Engineer: The target is a DUF1540 domain-containing protein from unclassified Candidatus Omnitrophota, possibly just one domain: MDMKMPAVNQCNADQCAYNSDNQCHAIAITIGDENNPLCDTAFKYSTKGGVPELAGSVGACKVTSCKLNKSLECSSGGIEVKMHSNNPACNTFQTK

The starting antibody Fv is: VH: QVQLQETGGGLVQPGGSMKISCVTSGFTFSKYFMSWVRQSPGKGLEWVAEIAMRKQGGTTYYAPSVKGRFTVSRDDSQNMVYLQMNNLRAEDTGIYYCAQTNIPIPALGYWGQGTTVTVSS VL: DIVLTQTPLTLPVSPGQRATISCRASQSLLLFRINYLNWYQQKPGQPPKLLVHAASKLHSGVPARFSGSGSGTDFTLTIHPVEPEDFATYYCQQHYEPPYTFGGGTKLEIK

Folding the sequences together gives this model.
């Protein structure tokens, strides 16, 4: 049985080292800074990183107040990440 | 212990060229970005150039005031960083420091003692 | 270019007192929960020496009497208590984007 992580369908954090063309290329991201649905993987660096051929996936979610959080995993079919102030956040987050 | 030492400064006429060097020890040189910063009484501290580690392509970055005239390079086999300065101007006069740029959150963590470059007719 | 404005230009204090130095950036230095603002100390005839990075993180070997605070555009270096060896010039520096600019400096002087 293949375990499939939800995709990061798009991300507009264009200053993130893992972002190219509004797409995340980190192998997996973590969502959550305590109860805030922020991308905890976002990183400013002098060069781009990640795996260019790969669309990023959600590896973990720490946001227990999200109805899509099942056992600290995202149960969505995919997420959208958008800049909120100065940090990207899961725009798919839904309050219980 | 981390050590950095610049050499090669001196007097040069406007329009002239000069190459300064920085020899380093006490850290794994190939794993760090390196920077040049200059200081003058009129302009204070001014970042001049930066060179990435070779593993990340050795990319170079320049302040607008020196872009097109200065070239930063590195020799990882000798733990050295260089600054080739062409078409020098009076405003390039100052003390030139090399510095190790800390990662992943950048700061100029260790500095050399500096070498003085004077551009005067 | 990001402009860093330091105040005051000169700060007279006596040993044992608190010194507070301000740095204001012309744009926010905060991205992904990190402030790209550093503080350096420079004594005459010496190169600058890193004190604080990421606004508030003390560099290795820096005494606990130094502290950095602030976020976004407004940053503060605090020295408490001031010791005789702390009389020097202090610079803030942004490492958010090239050119990586410095403040004009604050000279800490014995009162």

Where do they meet?

Analyst: Around the target's Phe43, Lys44 and Tyr45 strand, with Gln15, Asp33, Asp40, Ser46, Thr47, Met83 and Asn86 nearby. H: and L: mark heavy- and light-chain residues, numbered sequentially along each chain; unprefixed residues are the target's. All structures and binding effects here are computed, not observed.

Engineer: What does the first round, L:Leu31→Arg with L:Arg33→Trp, do?

Analyst: It is strongly disfavored by the calculation, with no reliable pose. L:Leu31 rests against Gln15 and Lys44, and L:Arg33 forms salt bridges with Asp33 and Asp40. Placing positive charge beside Lys44 or removing it from the aspartates could each hurt.

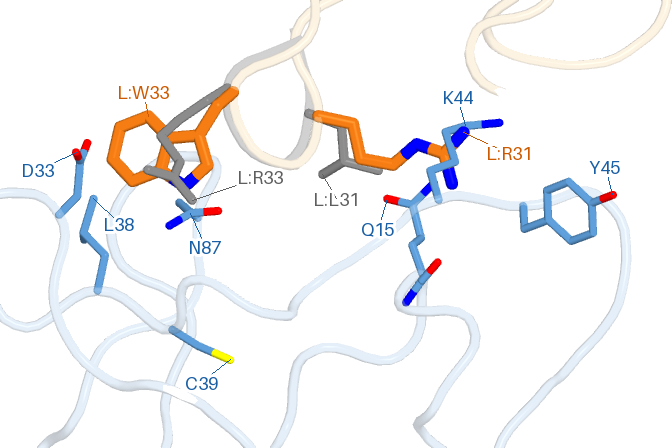
L:Leu31→Arg and L:Arg33→Trp overlaid on the baseline pose near Gln15, Asp33 and Lys44, with old side chains gray, new ones orange and target residues blue. Here and below, any dashes link polar atoms that lie close in one sampled model; the discussion ignores those that don't recur across predictions.

Engineer: And L:Tyr96→His?

Analyst: That is computed to be highly unfavorable. The tyrosine hydrogen-bonds to Gln15, lies against Lys44 and bonds to it through its backbone. Histidine yields no dependable model, so the cause is unclear.

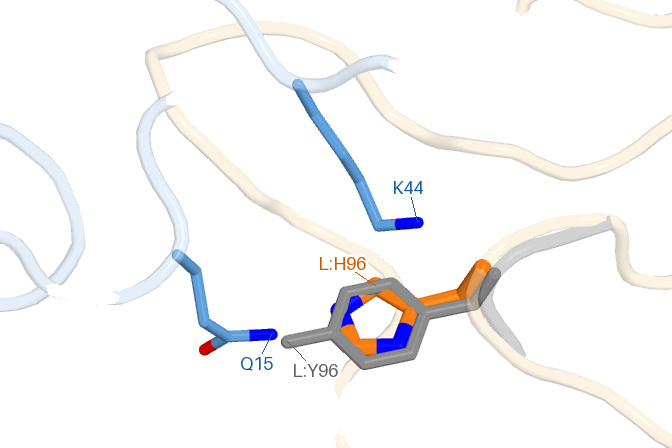
L:Tyr96→His overlaid on the baseline pose beside Gln15 and Lys44.

Engineer: What about H:Gln56→Ser, L:Tyr36→Glu and L:His95→Tyr?

Analyst: The calculation strongly disfavors them and settles on no pose. H:Gln56 hydrogen-bonds to Tyr45 and Thr47, L:Tyr36 presses against Lys44, and L:His95 only grazes it. Glutamate complements lysine's charge but lacks a ring to support its hydrocarbon stem, one possible cause among several.

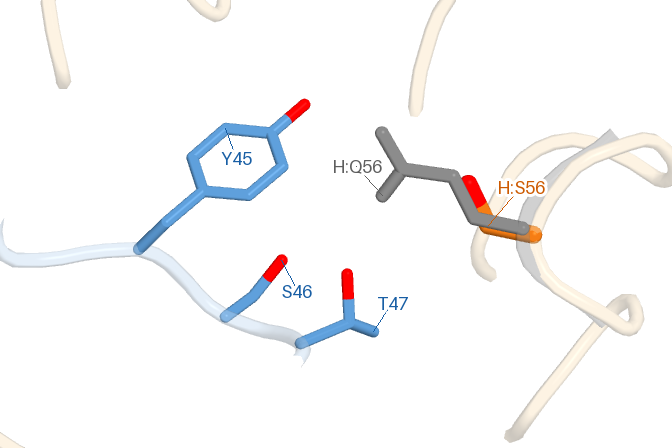
H:Gln56→Ser overlaid on the baseline pose near Tyr45, Ser46 and Thr47.

Engineer: How about H:Lys55→Ile, H:Gln56→Asn and L:Leu31→Trp?

Analyst: This set is favored by the calculation and becomes the baseline. Where leucine touches Gln15 and Lys44, L:Trp31 also reaches Cys16, Ala42, Phe43 and Met83, and hydrogen-bonds to Gln15. H:Asn56 gives up glutamine's hydrogen bonds and simply touches Thr47, while H:55 makes no lasting contact either way. The broad indole plausibly helps, though this round doesn't isolate it.

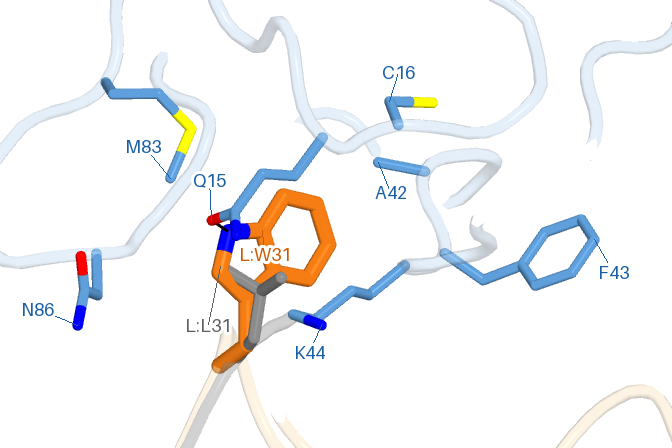
L:Leu31→Trp among Gln15, Cys16, Ala42, Phe43, Lys44 and Met83.

Engineer: Then H:Ile103→Leu, L:Trp31→Leu and L:Tyr100→Trp?

Analyst: Together they are computed to be very unfavorable, without a trustworthy pose. Losing the indole's wide footprint is a suspect, but H:Ile103, against Tyr45, changes shape too, and L:100 grows, although its tyrosine has no stable target contact.

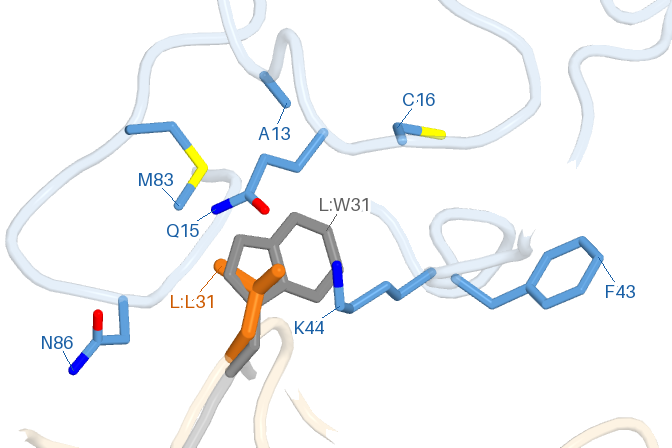
L:Trp31→Leu near Gln15, Phe43, Lys44 and Met83.

Engineer: What does H:Phe33→Leu do?

Analyst: It is computed to be neutral, so phenylalanine stays. The ring only brushes Tyr45, Ser46 and Thr47, while leucine sits against Tyr45. Either hydrophobic side chain seems adequate.

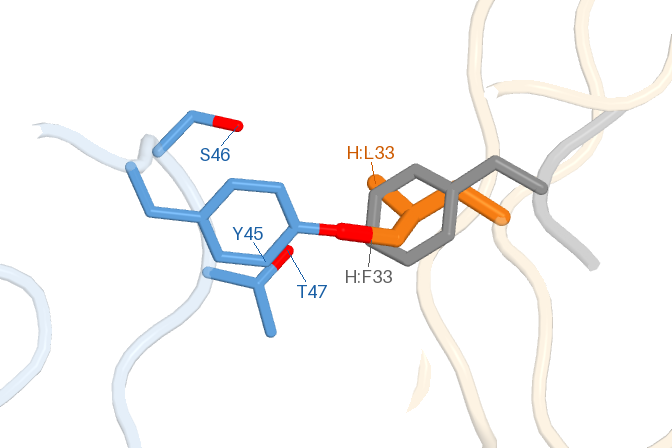
H:Phe33→Leu beside Tyr45, Ser46 and Thr47.

Engineer: And L:Arg33→Ala?

Analyst: Alone, it is heavily disfavored by the calculation, leaving no credible pose. Arginine pairs with Asp33 and Asp40 and hydrogen-bonds to the Asp40 backbone. Alanine can do neither, suggesting that this charged cluster anchors the loop.

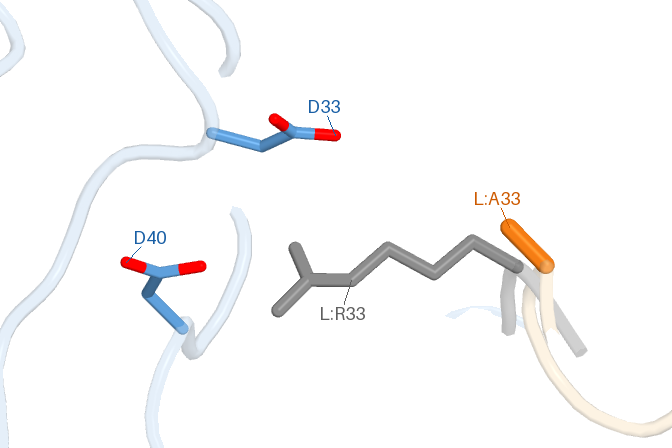
L:Arg33→Ala opposite Asp33 and Asp40.

Engineer: How do L:Trp31→Tyr and L:Tyr96→Glu fare?

Analyst: The pair is computed to be highly unfavorable, and the placement is uncertain. Tyrosine may cover less of the patch between Gln15 and Met83, and glutamate replaces a ring lying on Lys44. Their effects can't be separated.

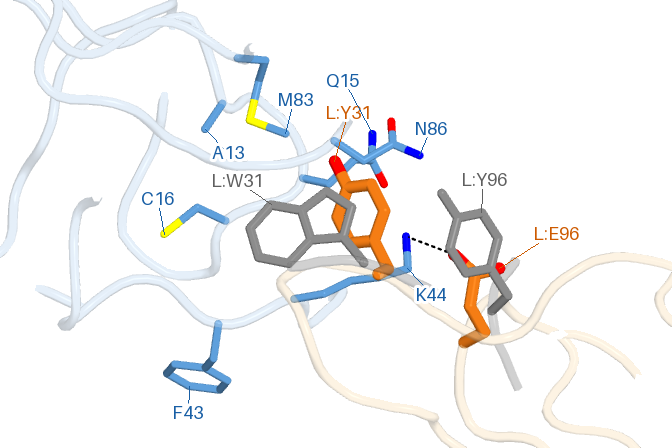
L:Trp31→Tyr and L:Tyr96→Glu near Gln15, Phe43, Lys44 and Met83.

Engineer: What of H:Asn56→Gln, L:Trp31→Leu and L:Arg33→Ser?

Analyst: They are strongly disfavored by the calculation, with no convincing pose. Two mutations restore starting residues, replacing the asparagine on Thr47 and the indole. Serine, like alanine, cannot form salt bridges with the aspartates, which may be enough to explain it.

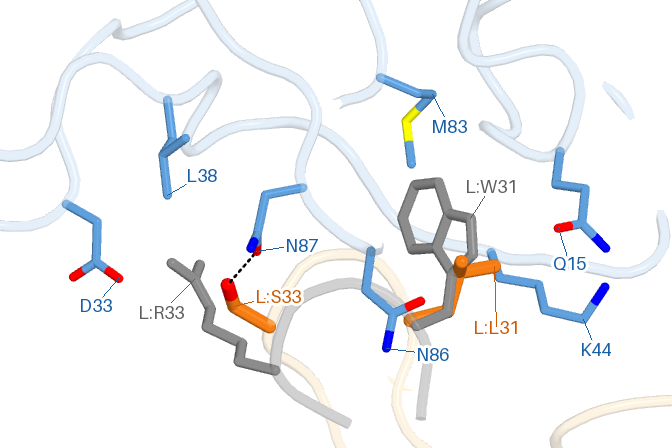
L:Trp31→Leu and L:Arg33→Ser near Gln15, Asp33, Lys44 and Met83.

Engineer: And L:Tyr96→Asn?

Analyst: The calculation finds it about even, and the baseline keeps tyrosine. Asparagine preserves the packing and backbone bond to Lys44 and adds another hydrogen bond there. The pose shifts: H:Glu50 bonds to Tyr45 and Thr47 as H:Asn56 leaves Thr47. A ring at L:96 thus appears optional on this baseline.

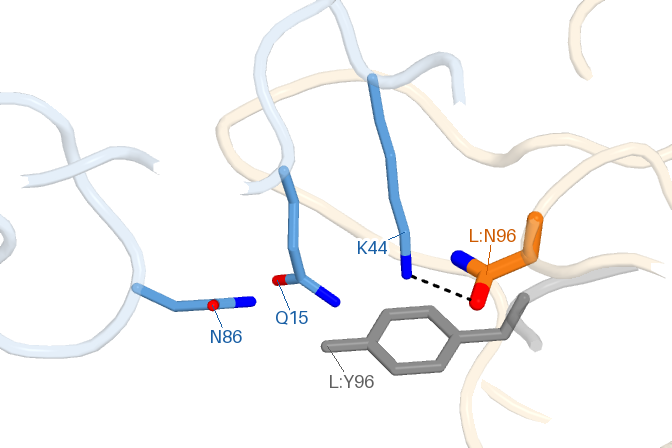
L:Tyr96→Asn beside Gln15, Lys44 and Asn86.

Engineer: What happens with H:Phe33→Tyr, L:Tyr36→Ser and L:Tyr100→Arg?

Analyst: They are computed to be very unfavorable, and no clear pose emerges. H:Phe33 only skims the target and L:Tyr100 has no persistent contact, whereas L:Tyr36 supports Lys44. Its removal again accompanies a large loss, but again alongside other mutations.

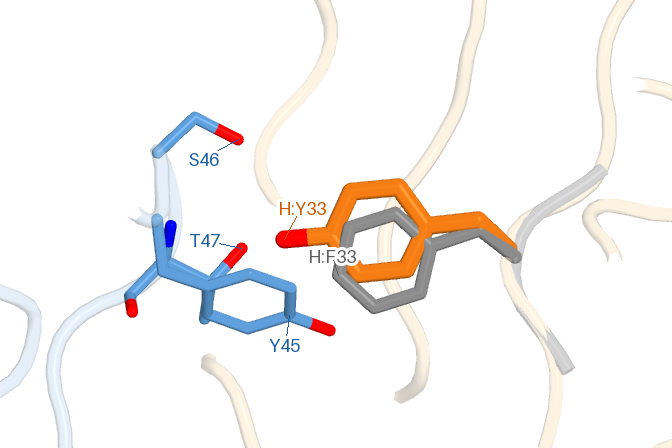
H:Phe33→Tyr overlaid on the baseline pose near Tyr45, Ser46 and Thr47.

Engineer: How about H:Ile103→Trp, L:Leu30→Tyr and L:Tyr96→Ser?

Analyst: The calculation disfavors them by a wide margin. H:Trp103 adds Phe43 to isoleucine's Tyr45 contact, and L:Tyr30 keeps the backbone bond to Asn86. L:Ser96 retains its backbone bond to Lys44 but no longer packs there. That lost support may matter, though the contacts don't explain so large a drop.

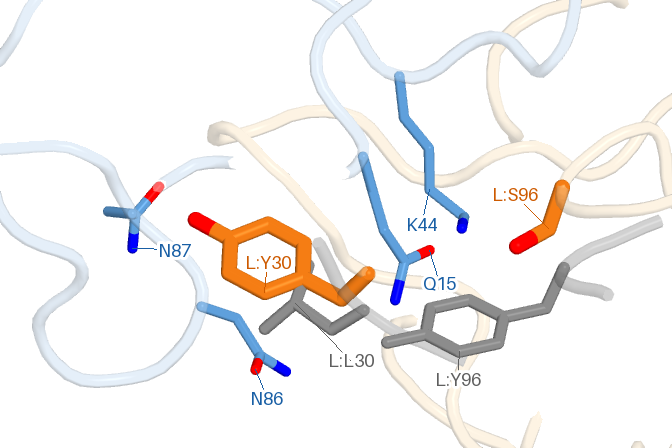
L:Tyr96→Ser and L:Leu30→Tyr near Gln15, Lys44, Asn86 and Asn87.

Engineer: And H:Ile105→Pro with L:Glu97→Asp?

Analyst: These are computed to be favorable, and both enter the baseline. L:Asp97 forms a salt bridge with Lys44, where glutamate has no consistent contact. Neither residue at H:105 steadily touches the target, but H:Ile103 gains Phe43 and H:Pro106 gains Tyr45, so proline may be shaping CDR-H3. H:Glu50 also bonds to Tyr45, while H:Asn56 leaves Thr47.

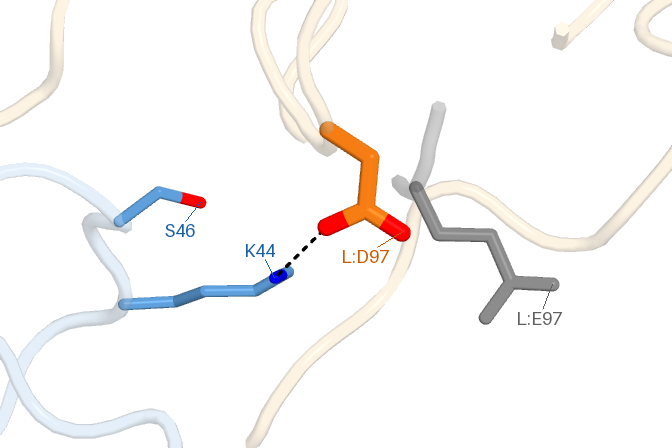
L:Glu97→Asp near Lys44 and Ser46.

Engineer: What does L:Asp97→Gly do?

Analyst: It is neutral in the calculation, so aspartate remains. Glycine loses the salt bridge and hardly meets Lys44. The bridge therefore seems dispensable, which weakens it as an explanation for the previous gain.

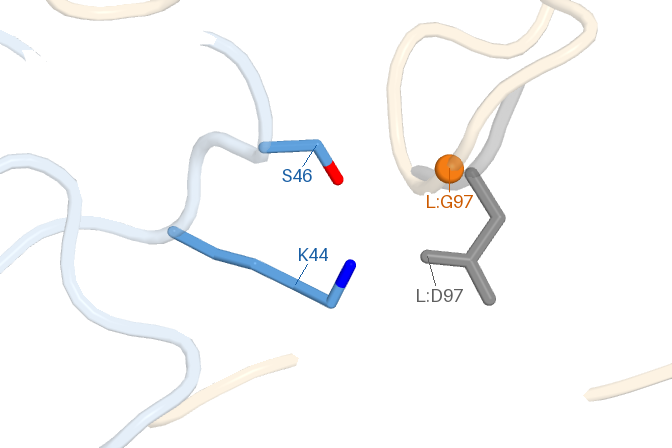
L:Asp97→Gly near Lys44 and Ser46.

Engineer: And L:Trp31→Gln?

Analyst: By itself, it is strongly disfavored by the calculation. Of tryptophan's contacts, glutamine keeps only Lys44. Neighboring L:Phe32 moves onto Ala13, Gln15 and Cys16, losing Leu38, Asn87 and its backbone bond with Asn86. The indole apparently both fills this patch and positions its neighbor.

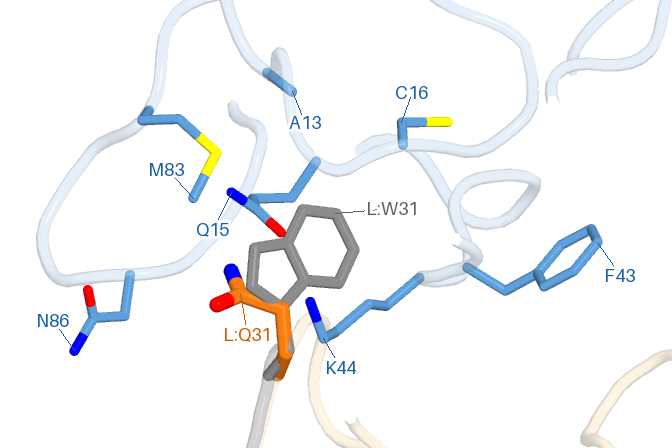
L:Trp31→Gln among Ala13, Gln15, Cys16, Lys44 and Asn86.

Engineer: What about H:Pro104→Tyr?

Analyst: It is computed to be favorable and joins the baseline. Both residues sit against Phe43. Tyrosine might offer better aromatic packing or free the backbone, but the unchanged contact doesn't say which.

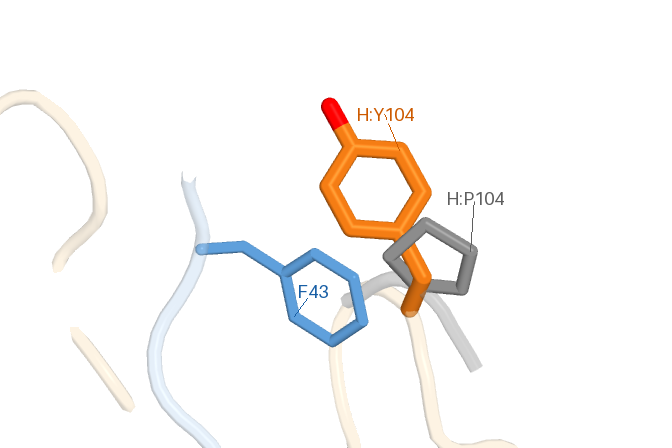
H:Pro104→Tyr against Phe43.

Engineer: Which design comes out best overall?

Analyst: The one carrying H:Lys55→Ile, H:Gln56→Asn, H:Pro104→Tyr, H:Ile105→Pro, L:Leu31→Trp and L:Glu97→Asp. The calculation favors it greatly over the start and models its interface with confidence: VH: QVQLQETGGGLVQPGGSMKISCVTSGFTFSKYFMSWVRQSPGKGLEWVAEIAMRINGGTTYYAPSVKGRFTVSRDDSQNMVYLQMNNLRAEDTGIYYCAQTNIYPPALGYWGQGTTVTVSS VL: DIVLTQTPLTLPVSPGQRATISCRASQSLLWFRINYLNWYQQKPGQPPKLLVHAASKLHSGVPARFSGSGSGTDFTLTIHPVEPEDFATYYCQQHYDPPYTFGGGTKLEIK

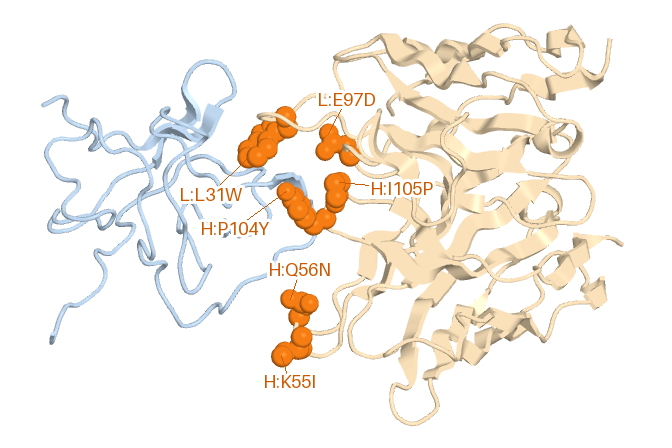
The whole final complex, with the target pale blue, the binder pale orange and side chains that differ from the start as orange spheres.

Engineer: So what does this target want from a binder?

Analyst: The predictions favor tryptophan at L:31 across the Gln15, Phe43 and Met83 patch, and arginine at L:33 facing Asp33 and Asp40. Between them, L:Phe32 lies on Leu38 and Pro88 and bonds backbone to backbone with Asn86. Lys44 seems to want packing, from L:Tyr36 and tyrosine or asparagine at L:96, more than an acid at L:97. On the heavy chain, they favor tyrosine at H:104 against Phe43, with H:Ile103, H:Pro106 and H:Glu50 around Tyr45.

They argue against shrinking L:31, removing the charge at L:33 or putting histidine at L:96. Replacing L:Tyr36 also looks risky, though that evidence comes only from combined mutations.